Minibinder design against a ketosteroid isomerase-like protein

The target was a ketosteroid isomerase-like protein from Actinomycetes.

Target sequence: MISAQKTIEAHLAAIAGRDLEAYAETLHDDVIVVLPNGKTLEGREAVLEFHREWFSELDWTQKMCRIWEKETEGTLVSVYEADYHEGDYHARNLVSLVFTRVGDAWLLLHDQNTRL

Starting binder sequence: RITAEEFVEILEETGLLRELRELFGRYKDAAAQRAKRRVQRILRVLEYWGSATREELQRILAYLERVVLAAAPPAERERLRAAFAAVRRRLAQ

The predicted pose of the binder on its target:
């Protein structure tokens, strides 16, 4: 059984490396991503299509600093402050990630972005 | 802050969005395509974050103007500069 910590490390590494295939392996089929503008991406397909576009763009950077994390049986919630740059555009948000246990795996179920 | 939707409305009302559609509809060479992609990307980024400050938008406009004018034939440039200036005036209000 892969630990929840190993899954979140793989998830963050996939984002940092723009590795869509590795990113996809960490997603729950019913994943939901709430974007900083408040819109939602519902389900694995919508989330992957968005990230295919975003990972294809090389001019952005994002630093993630964990500020809070709690694991209970079957659930891991981890919160990061994210610092995003693209050209002259700069934004900060809080990223809250919820991983849930599915059999022997831990998969991302919810990704909440709150603009600071 | 100005929302992405409000910014797009300003681009429509000042005529800049129309000028860009006409430019990119008329010119399909590599430079025009690169400029089009950059315009689309910046608007996409603003949509994702939802809003920007007036100062951020002024910097974005300066960047977009530089990119668009470099790709535009000389005959188009005065009209494009005027459209960009109109947007800047709206943002300064």
């Amino acid at each position: 059984m892969i630990s929840a910590q190993k899954t979140i490390e793989a998830h963050l590494a996939a984002i940092a490396g723009r590795d869509l295939e590795a990113y996809a392996e960490t997603l729950h089929d019913d994943v939901i991503v709430v974007l900083p503008n408040g819109k939602t991406l519902e389900g694995r397909e919508a989330v992957l299509e968005f990230h295919r576009e975003w990972f294809s763009e090389l001019d952005w950077t994002q630093k993630m600093c964990r500020i809070w994390e709690k694991e209970t049986e079957g659930t891991l919630v981890s919160v990061y402050e994210a610092d995003y740059h693209e050209g002259d555009y700069h934004a900060r948000n809080l990223v809250s990630l919820v991983f849930t246990r599915v059999g022997d795996a831990w998969l991302l179920l919810h990704d909440q972005n709150t603009r600071l | 802050r100005i929302t992405a939707e409000e910014f797009v409305e300003i681009l429509e009302e000042t005529g800049l969005l129309r000028e860009l559609r006409e430019l990119f509809g008329r010119y399909k060479d590599a430079a025009a395509q690169r400029a089009k992609r950059r315009v689309q990307r910046i608007l996409r980024v603003l949509e994702y974050w939802g809003s920007a400050t007036r100062e951020e938008l002024q910097r974005i406009l300066a960047y977009l103007e530089r990119v668009v004018l470099a790709a535009a034939p000389p005959a188009e440039r005065e009209r494009l500069r005027a459209a960009f200036a109109a947007v800047r005036r709206r943002l300064a209000q």

All structures and all statements about binding here came from computation, not from experimental measurement.

Round 1. The binder substitutions R44K+L46Y+S51K scored below the starting design, which remained the parent. In that parent, Arg44 formed a salt bridge with target Glu53, Leu46 lay against target Tyr89, and the Ser51 backbone hydrogen-bonded to target Tyr89 and Arg115. The variant could not be placed reliably on the target, so its contacts offered no explanation.

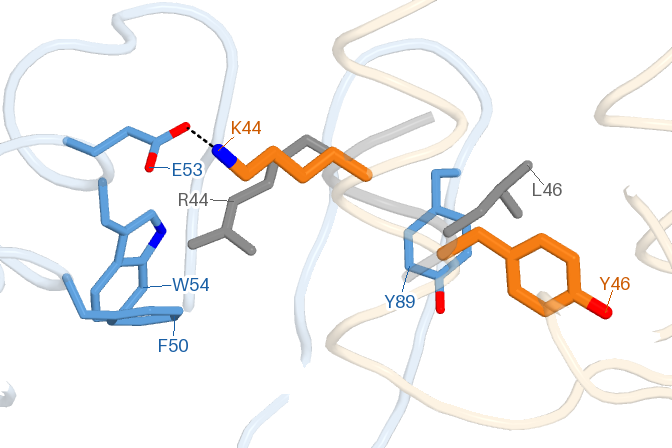
R44K and L46Y, with old side chains in gray, new ones in orange, and target Phe50, Glu53, Trp54 and Tyr89 in blue. Each close-up shows one of several predicted models, with close polar atoms joined by dashes; the discussion ignores those that don't recur across predictions.

Round 2. Q33R+I42M+W49Q was predicted to boost binding and became the parent. In binder helix 3, Met42 reached target Glu86 and Tyr89, where Ile42 had made no lasting contact. Trp49 had covered target Pro36, Tyr84, Tyr89, Ala91, Asn93 and Arg115, while the smaller Gln49 kept only Pro36 and Tyr89. Position 33 had no stable contact in either form. The flexible methionine may have supplied useful packing, but its contribution was not isolated.

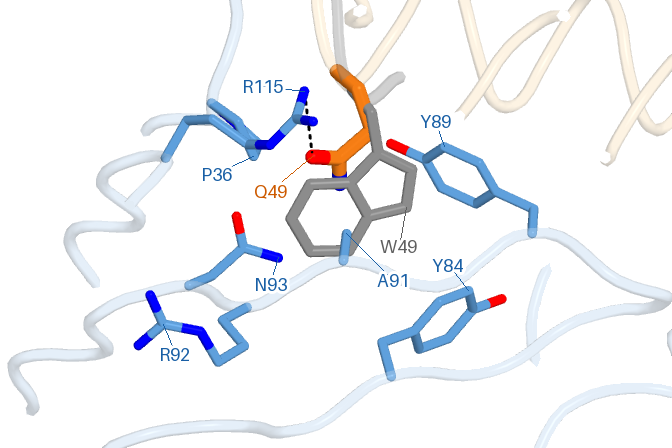
W49Q among target Pro36, Tyr84, Tyr89, Ala91, Asn93 and Arg115.

Round 3. Predicted affinity was lower with V45L+G50Y+E56Q. Leu45 added contact with target Glu86, and loop residue Tyr50 rested on target Asn37. In helix 4, however, Gln56 traded a salt bridge with target Arg115 for a hydrogen bond to the backbone of target His90, and binder Arg1 lost its contacts with target Arg115 and Leu116. These losses may have outweighed the new packing.

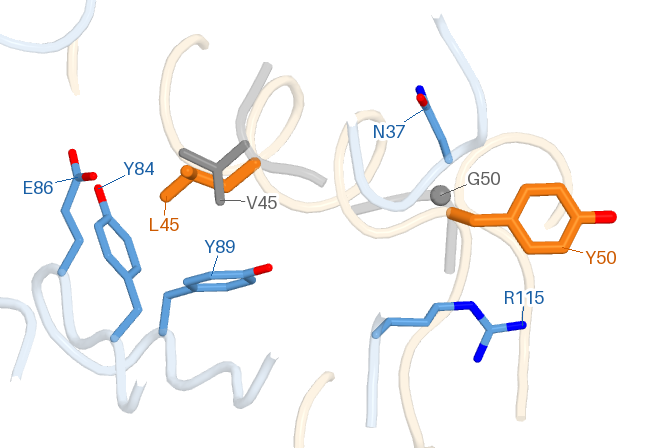
V45L and G50Y with target Asn37, Tyr84, Glu86, Tyr89 and Arg115.

Round 4. R66Y was computed to be unfavorable. Arg66 in binder helix 4 had paired with target Asp88, whereas the uncharged tyrosine found no steady partner. Binder Arg38 also lost salt bridges to target Glu57 and Glu86, and binder Tyr63 came off target Gly87. This suggested that the charge pair helped hold helix 4 against the target loop.

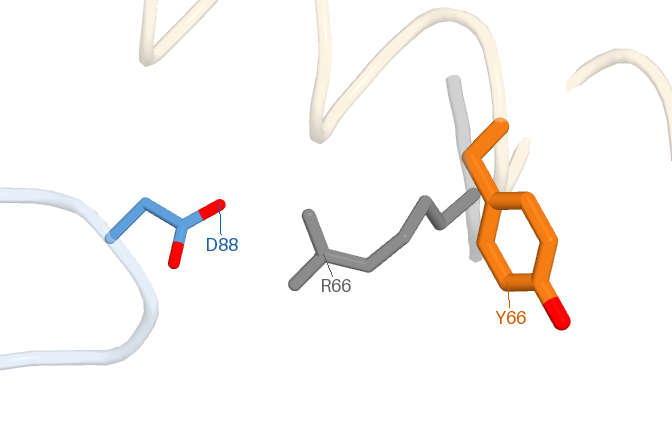
R66Y beside target Asp88.

Round 5. Q49E was predicted to diminish binding. Glu49 gained a salt bridge with target Arg115 and stayed on target Tyr89, but gave up the glutamine's contact with target Pro36. Binder Arg1 again let go of target Arg115 and Leu116. The new charge pair apparently did not repay these losses, or perhaps the cost of partly burying a carboxylate.

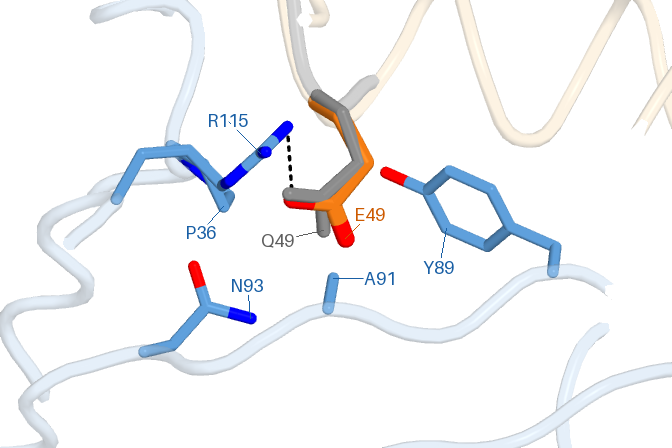
Q49E with target Pro36, Tyr89, Ala91, Asn93 and Arg115.

Round 6. S51T+I60V scored above the parent and was carried forward. Thr51 kept the loop's backbone hydrogen bond to target Arg115, and Val60 stayed against target Tyr89, which binder Leu46 now touched as well. The smaller valine may have let the helices settle around that ring, or the branched threonine may have steadied the loop. The two effects could not be separated.

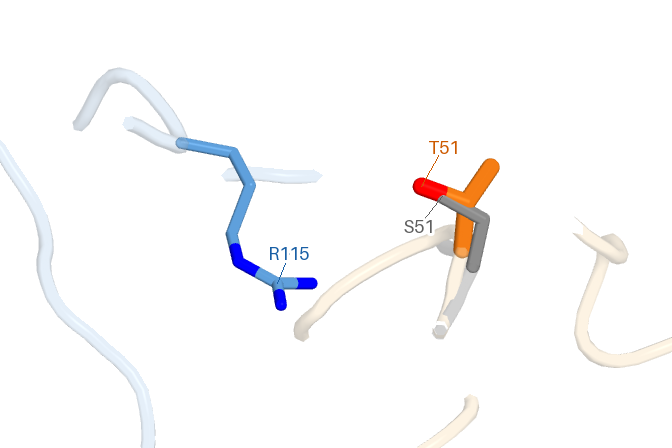
S51T next to target Arg115.

Round 7. With M42F+R44M, predicted affinity was far lower. Phe42 retained target Tyr89 but lost the methionine's contact with target Glu86, and Met44 lay against target Glu53 without the former salt bridge. Binder Arg41 lost its hydrogen bond to target Tyr84, and binder Leu46 left target Tyr89. A rigid ring at position 42 may have disturbed its neighbors, although either substitution could have contributed.

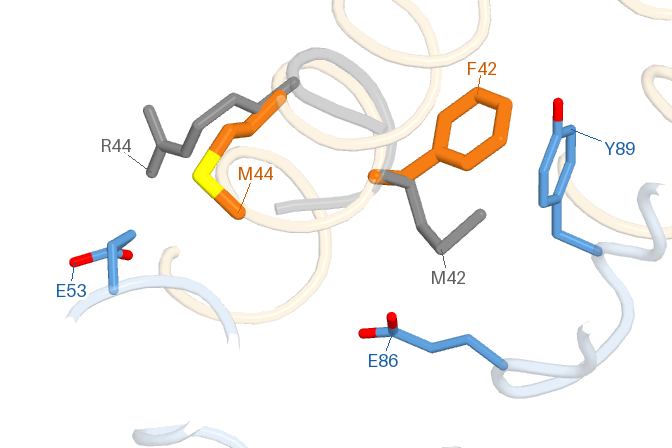
M42F and R44M with target Glu53, Glu86 and Tyr89.

Round 8. R1E+V45N scored below the parent. Glu1 removed a positive charge near target Arg115, but also lost Arg1's packing there and its hydrogen bond to the backbone of target Leu116. Asn45 hydrogen-bonded to target Glu86 and still touched target Tyr89, yet binder Leu46, Gln49 and Val60 all lost their packing on that tyrosine. A polar amide may have been a poor fit in this largely nonpolar cluster.

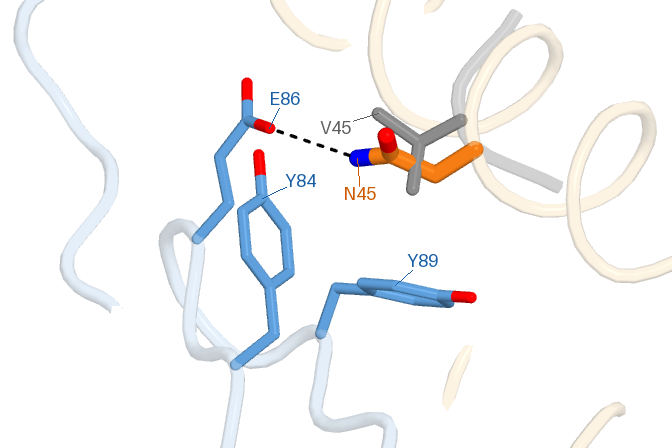
V45N with target Tyr84, Glu86 and Tyr89.

Round 9. The pair R44H+E47D was computed to be unfavorable. His44, shorter than arginine and mostly neutral, lost the salt bridge to target Glu53 and only grazed target Phe50. Asp47 preserved the backbone hydrogen bond to target Asn37, and contact with target Pro36 passed from binder Gln49 to Tyr48. The lost salt bridge was the clearest change, but was not shown to be the cause.

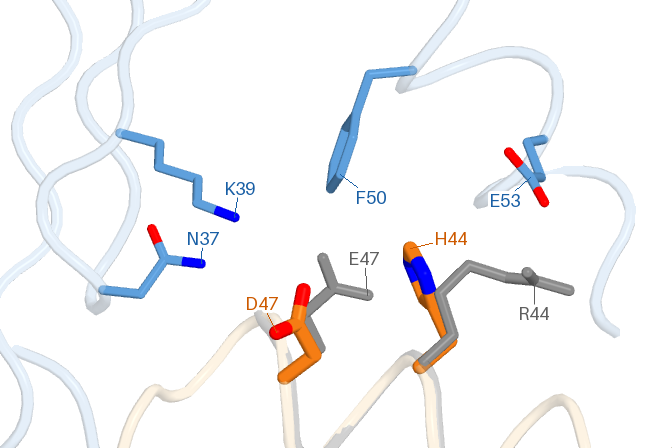
R44H and E47D with target Asn37, Lys39, Phe50 and Glu53.

Round 10. R37G+R44G+Y63R scored far below the parent. Binder Arg37 and Arg44 had formed salt bridges with target Glu57 and Glu53, respectively, and Tyr63 had rested on target Gly87 and Asp88. The variant had no dependable binding geometry. Besides removing charges, the two glycines could have destabilized helix 3, though their effect could not be told apart from that of Y63R.

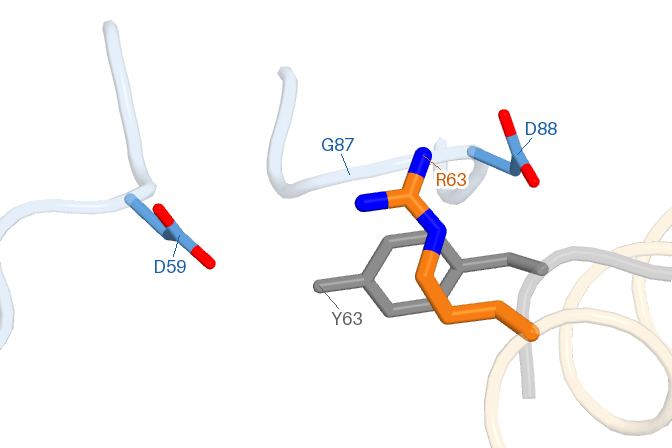
Y63R with target Asp59, Gly87 and Asp88.

Round 11. A62S left predicted affinity essentially unchanged, and the parent was kept. Neither alanine nor serine at this helix 4 position made steady contact with the target, which probably explained why the added hydroxyl mattered little.

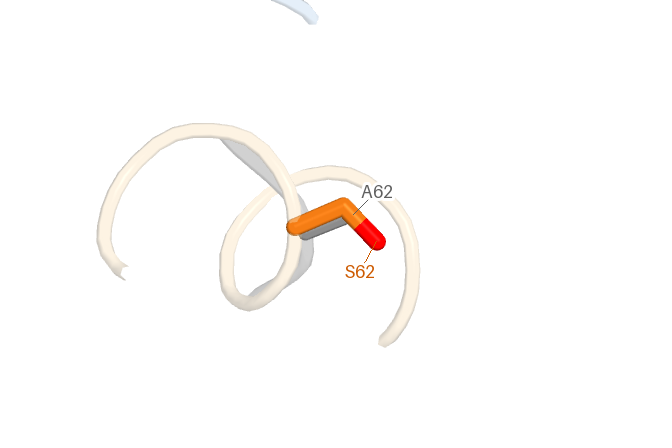
A62S, with no target residue near enough to be drawn.

Round 12. I10L+Y48R+V60E was predicted to diminish binding sharply. In the parent, Tyr48 packed against target Leu35 and Phe50 and shared a backbone hydrogen bond with target Asn37. Binder Val60 touched target Tyr89, while Ile10 in helix 1 had no stable target contact. The variant's placement was too uncertain to interpret, but putting charges at two nonpolar contacts was a plausible cause.

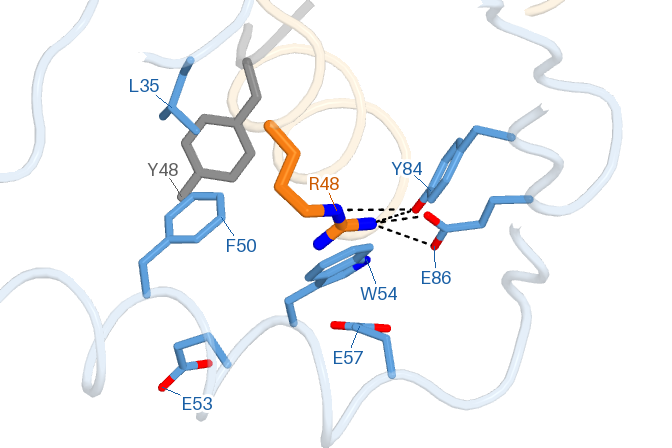
Y48R with target Leu35, Phe50, Glu53, Trp54, Glu57, Tyr84 and Glu86.

Round 13. R41H+R44N scored about level with the parent and was not adopted. His41 stayed against target Glu57 and replaced the salt bridge to target Glu86 with a hydrogen bond, losing the bond to target Tyr84. Asn44 merely brushed target Glu53. New packing elsewhere, including binder Val45 on target Tyr84, may have compensated. Neither arginine's salt bridge therefore appeared indispensable.

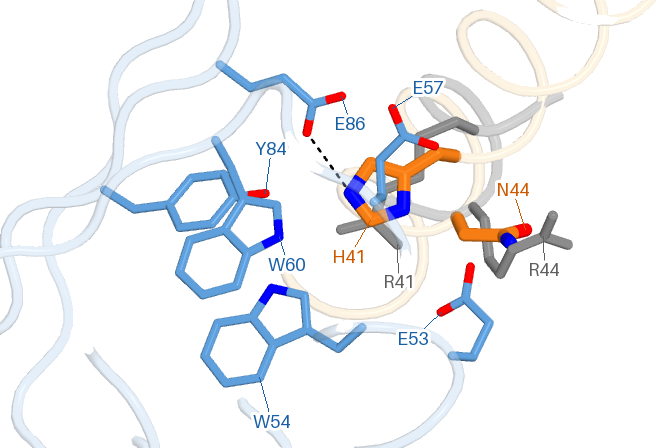
R41H and R44N with target Glu53, Trp54, Glu57, Trp60, Tyr84 and Glu86.

Round 14. E47S+A52D+R66Y was computed to be roughly neutral, so the parent stayed. Ser47 kept the backbone hydrogen bond to target Asn37. Loop residue Ala52 had hardly reached target Arg115, whereas Asp52 formed a salt bridge with it and both packed against and hydrogen-bonded to target Tyr89. Tyr66 again lost the pairing with target Asp88. Since R66Y alone had been unfavorable, the other substitutions probably offset it, with Asp52 the likelier source.

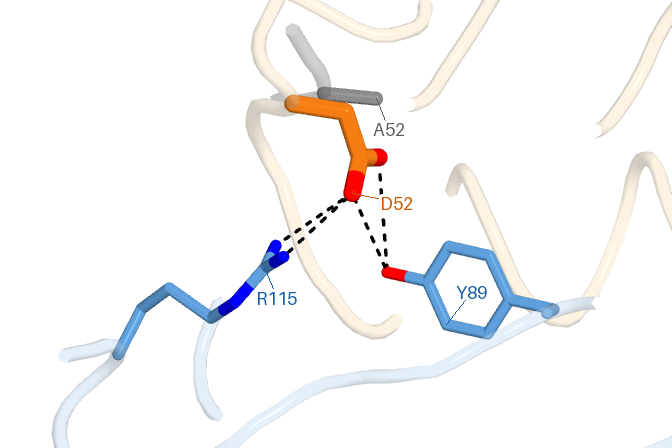
A52D with target Tyr89 and Arg115.

Round 15. Predicted affinity was lower for T51E+Y63E. Glu51 maintained the backbone hydrogen bond to target Arg115. Glu63 still lay on target Gly87 and Asp88 and hydrogen-bonded to the latter's backbone, but it brought a negative charge close to target Asp59 and Asp88. Repulsion from this acidic patch may have added to the cost of removing the aromatic ring.

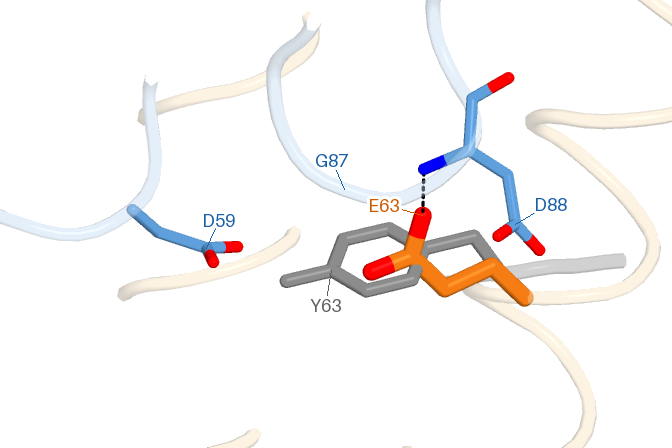
Y63E near target Asp59, Gly87 and Asp88.

Round 16. R1Q+M42I+Y63R was computed to be strongly unfavorable. Gln1 and Ile42 kept none of their predecessors' steady contacts, and binder Leu46 and Val60 came away from target Tyr89. Arg63 gained a salt bridge with target Asp59 and a hydrogen bond to the backbone of target Glu86, but no longer covered target Gly87 and Asp88. Complementary charge seemingly could not make up for the combined loss of packing.

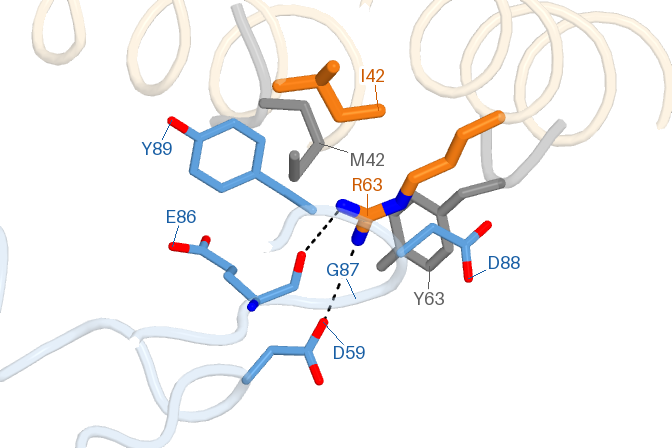
M42I and Y63R with target Asp59, Glu86, Gly87, Asp88 and Tyr89.

Round 17. R59G gave higher predicted affinity and became the parent. Arg59 in helix 4 had only skimmed target Asp88, and Gly59 made similarly faint contact with target Asp88 and Tyr89. Nearby, binder Glu56 gained packing on target Tyr89 and Ala91, while the packing of binder Gln49 shifted from target Pro36 and Tyr89 to Arg115. Removing a long, little-used side chain may have let the helix sit closer, despite glycine's low helix propensity.

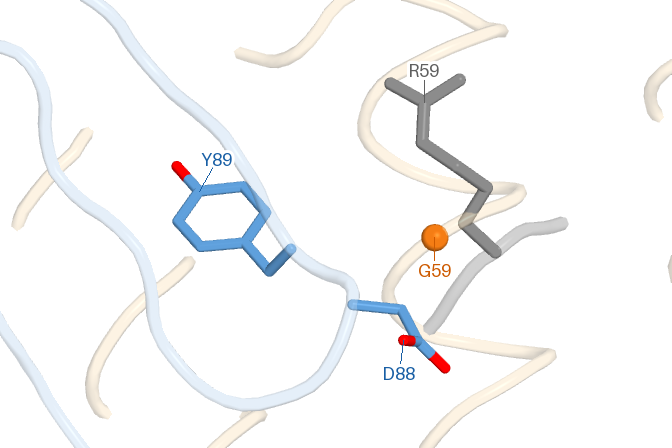
R59G beside target Asp88 and Tyr89.

The best design was the product of round 17, carrying Q33R+I42M+W49Q+S51T+R59G+I60V. It scored far above the starting design, and its interface was predicted with confidence.

Final binder sequence: RITAEEFVEILEETGLLRELRELFGRYKDAAARRAKRRVQRMLRVLEYQGTATREELQGVLAYLERVVLAAAPPAERERLRAAFAAVRRRLAQ

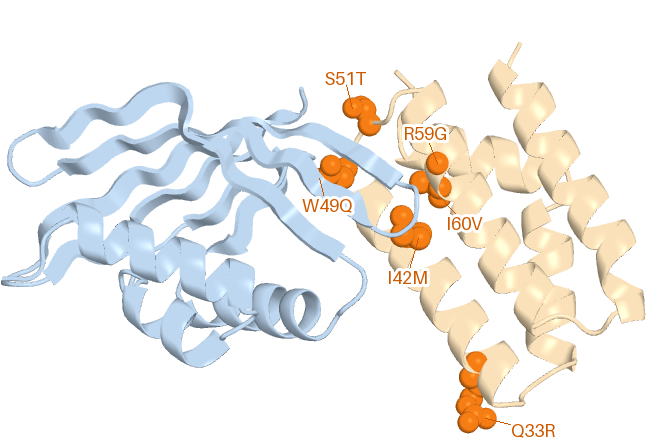
The whole final complex, with the target in pale blue, the binder in pale orange and side chains that differ from the start as orange spheres.

Overall, the predictions favored a binder that surrounded target Tyr89 with moderately sized nonpolar side chains: Met42, Val45, Leu46 and Val60. Beside this cluster, they preferred neutral glutamine to glutamate at binder position 49, where it finally hydrogen-bonded to target Tyr89 and Asn93, and glycine to arginine at position 59. Aromatic residues suited two further sites, with binder Tyr48 on target Phe50 and binder Tyr63 on target Gly87 and Asp88. Backbone hydrogen bonds tied binder positions 47 and 48 to target Asn37, and position 51 to target Arg115.

The favored charges mostly complemented the target's. Binder Arg38, Arg41 and Arg44 faced the acidic surface formed by target Glu53, Glu57, Asp59 and Glu86, although histidine and asparagine together were tolerated at 41 and 44. Binder Glu47 and Glu56 paired with target Lys39 and Arg115, respectively. The best-supported charge pair was binder Arg66 with target Asp88. Binder Arg1 was an exception, bonding to the backbone of target Leu116 despite the like charge nearby.

Of the single substitutions, the predictions disfavored R66Y and Q49E. With less certainty, because the substitutions came in groups, they also argued against phenylalanine or isoleucine at binder position 42, leucine or asparagine at 45, charges at 48, 60 or 63, and glycines in helix 3. A new salt bridge or hydrogen bond generally did not raise predicted affinity when existing packing was lost along with it.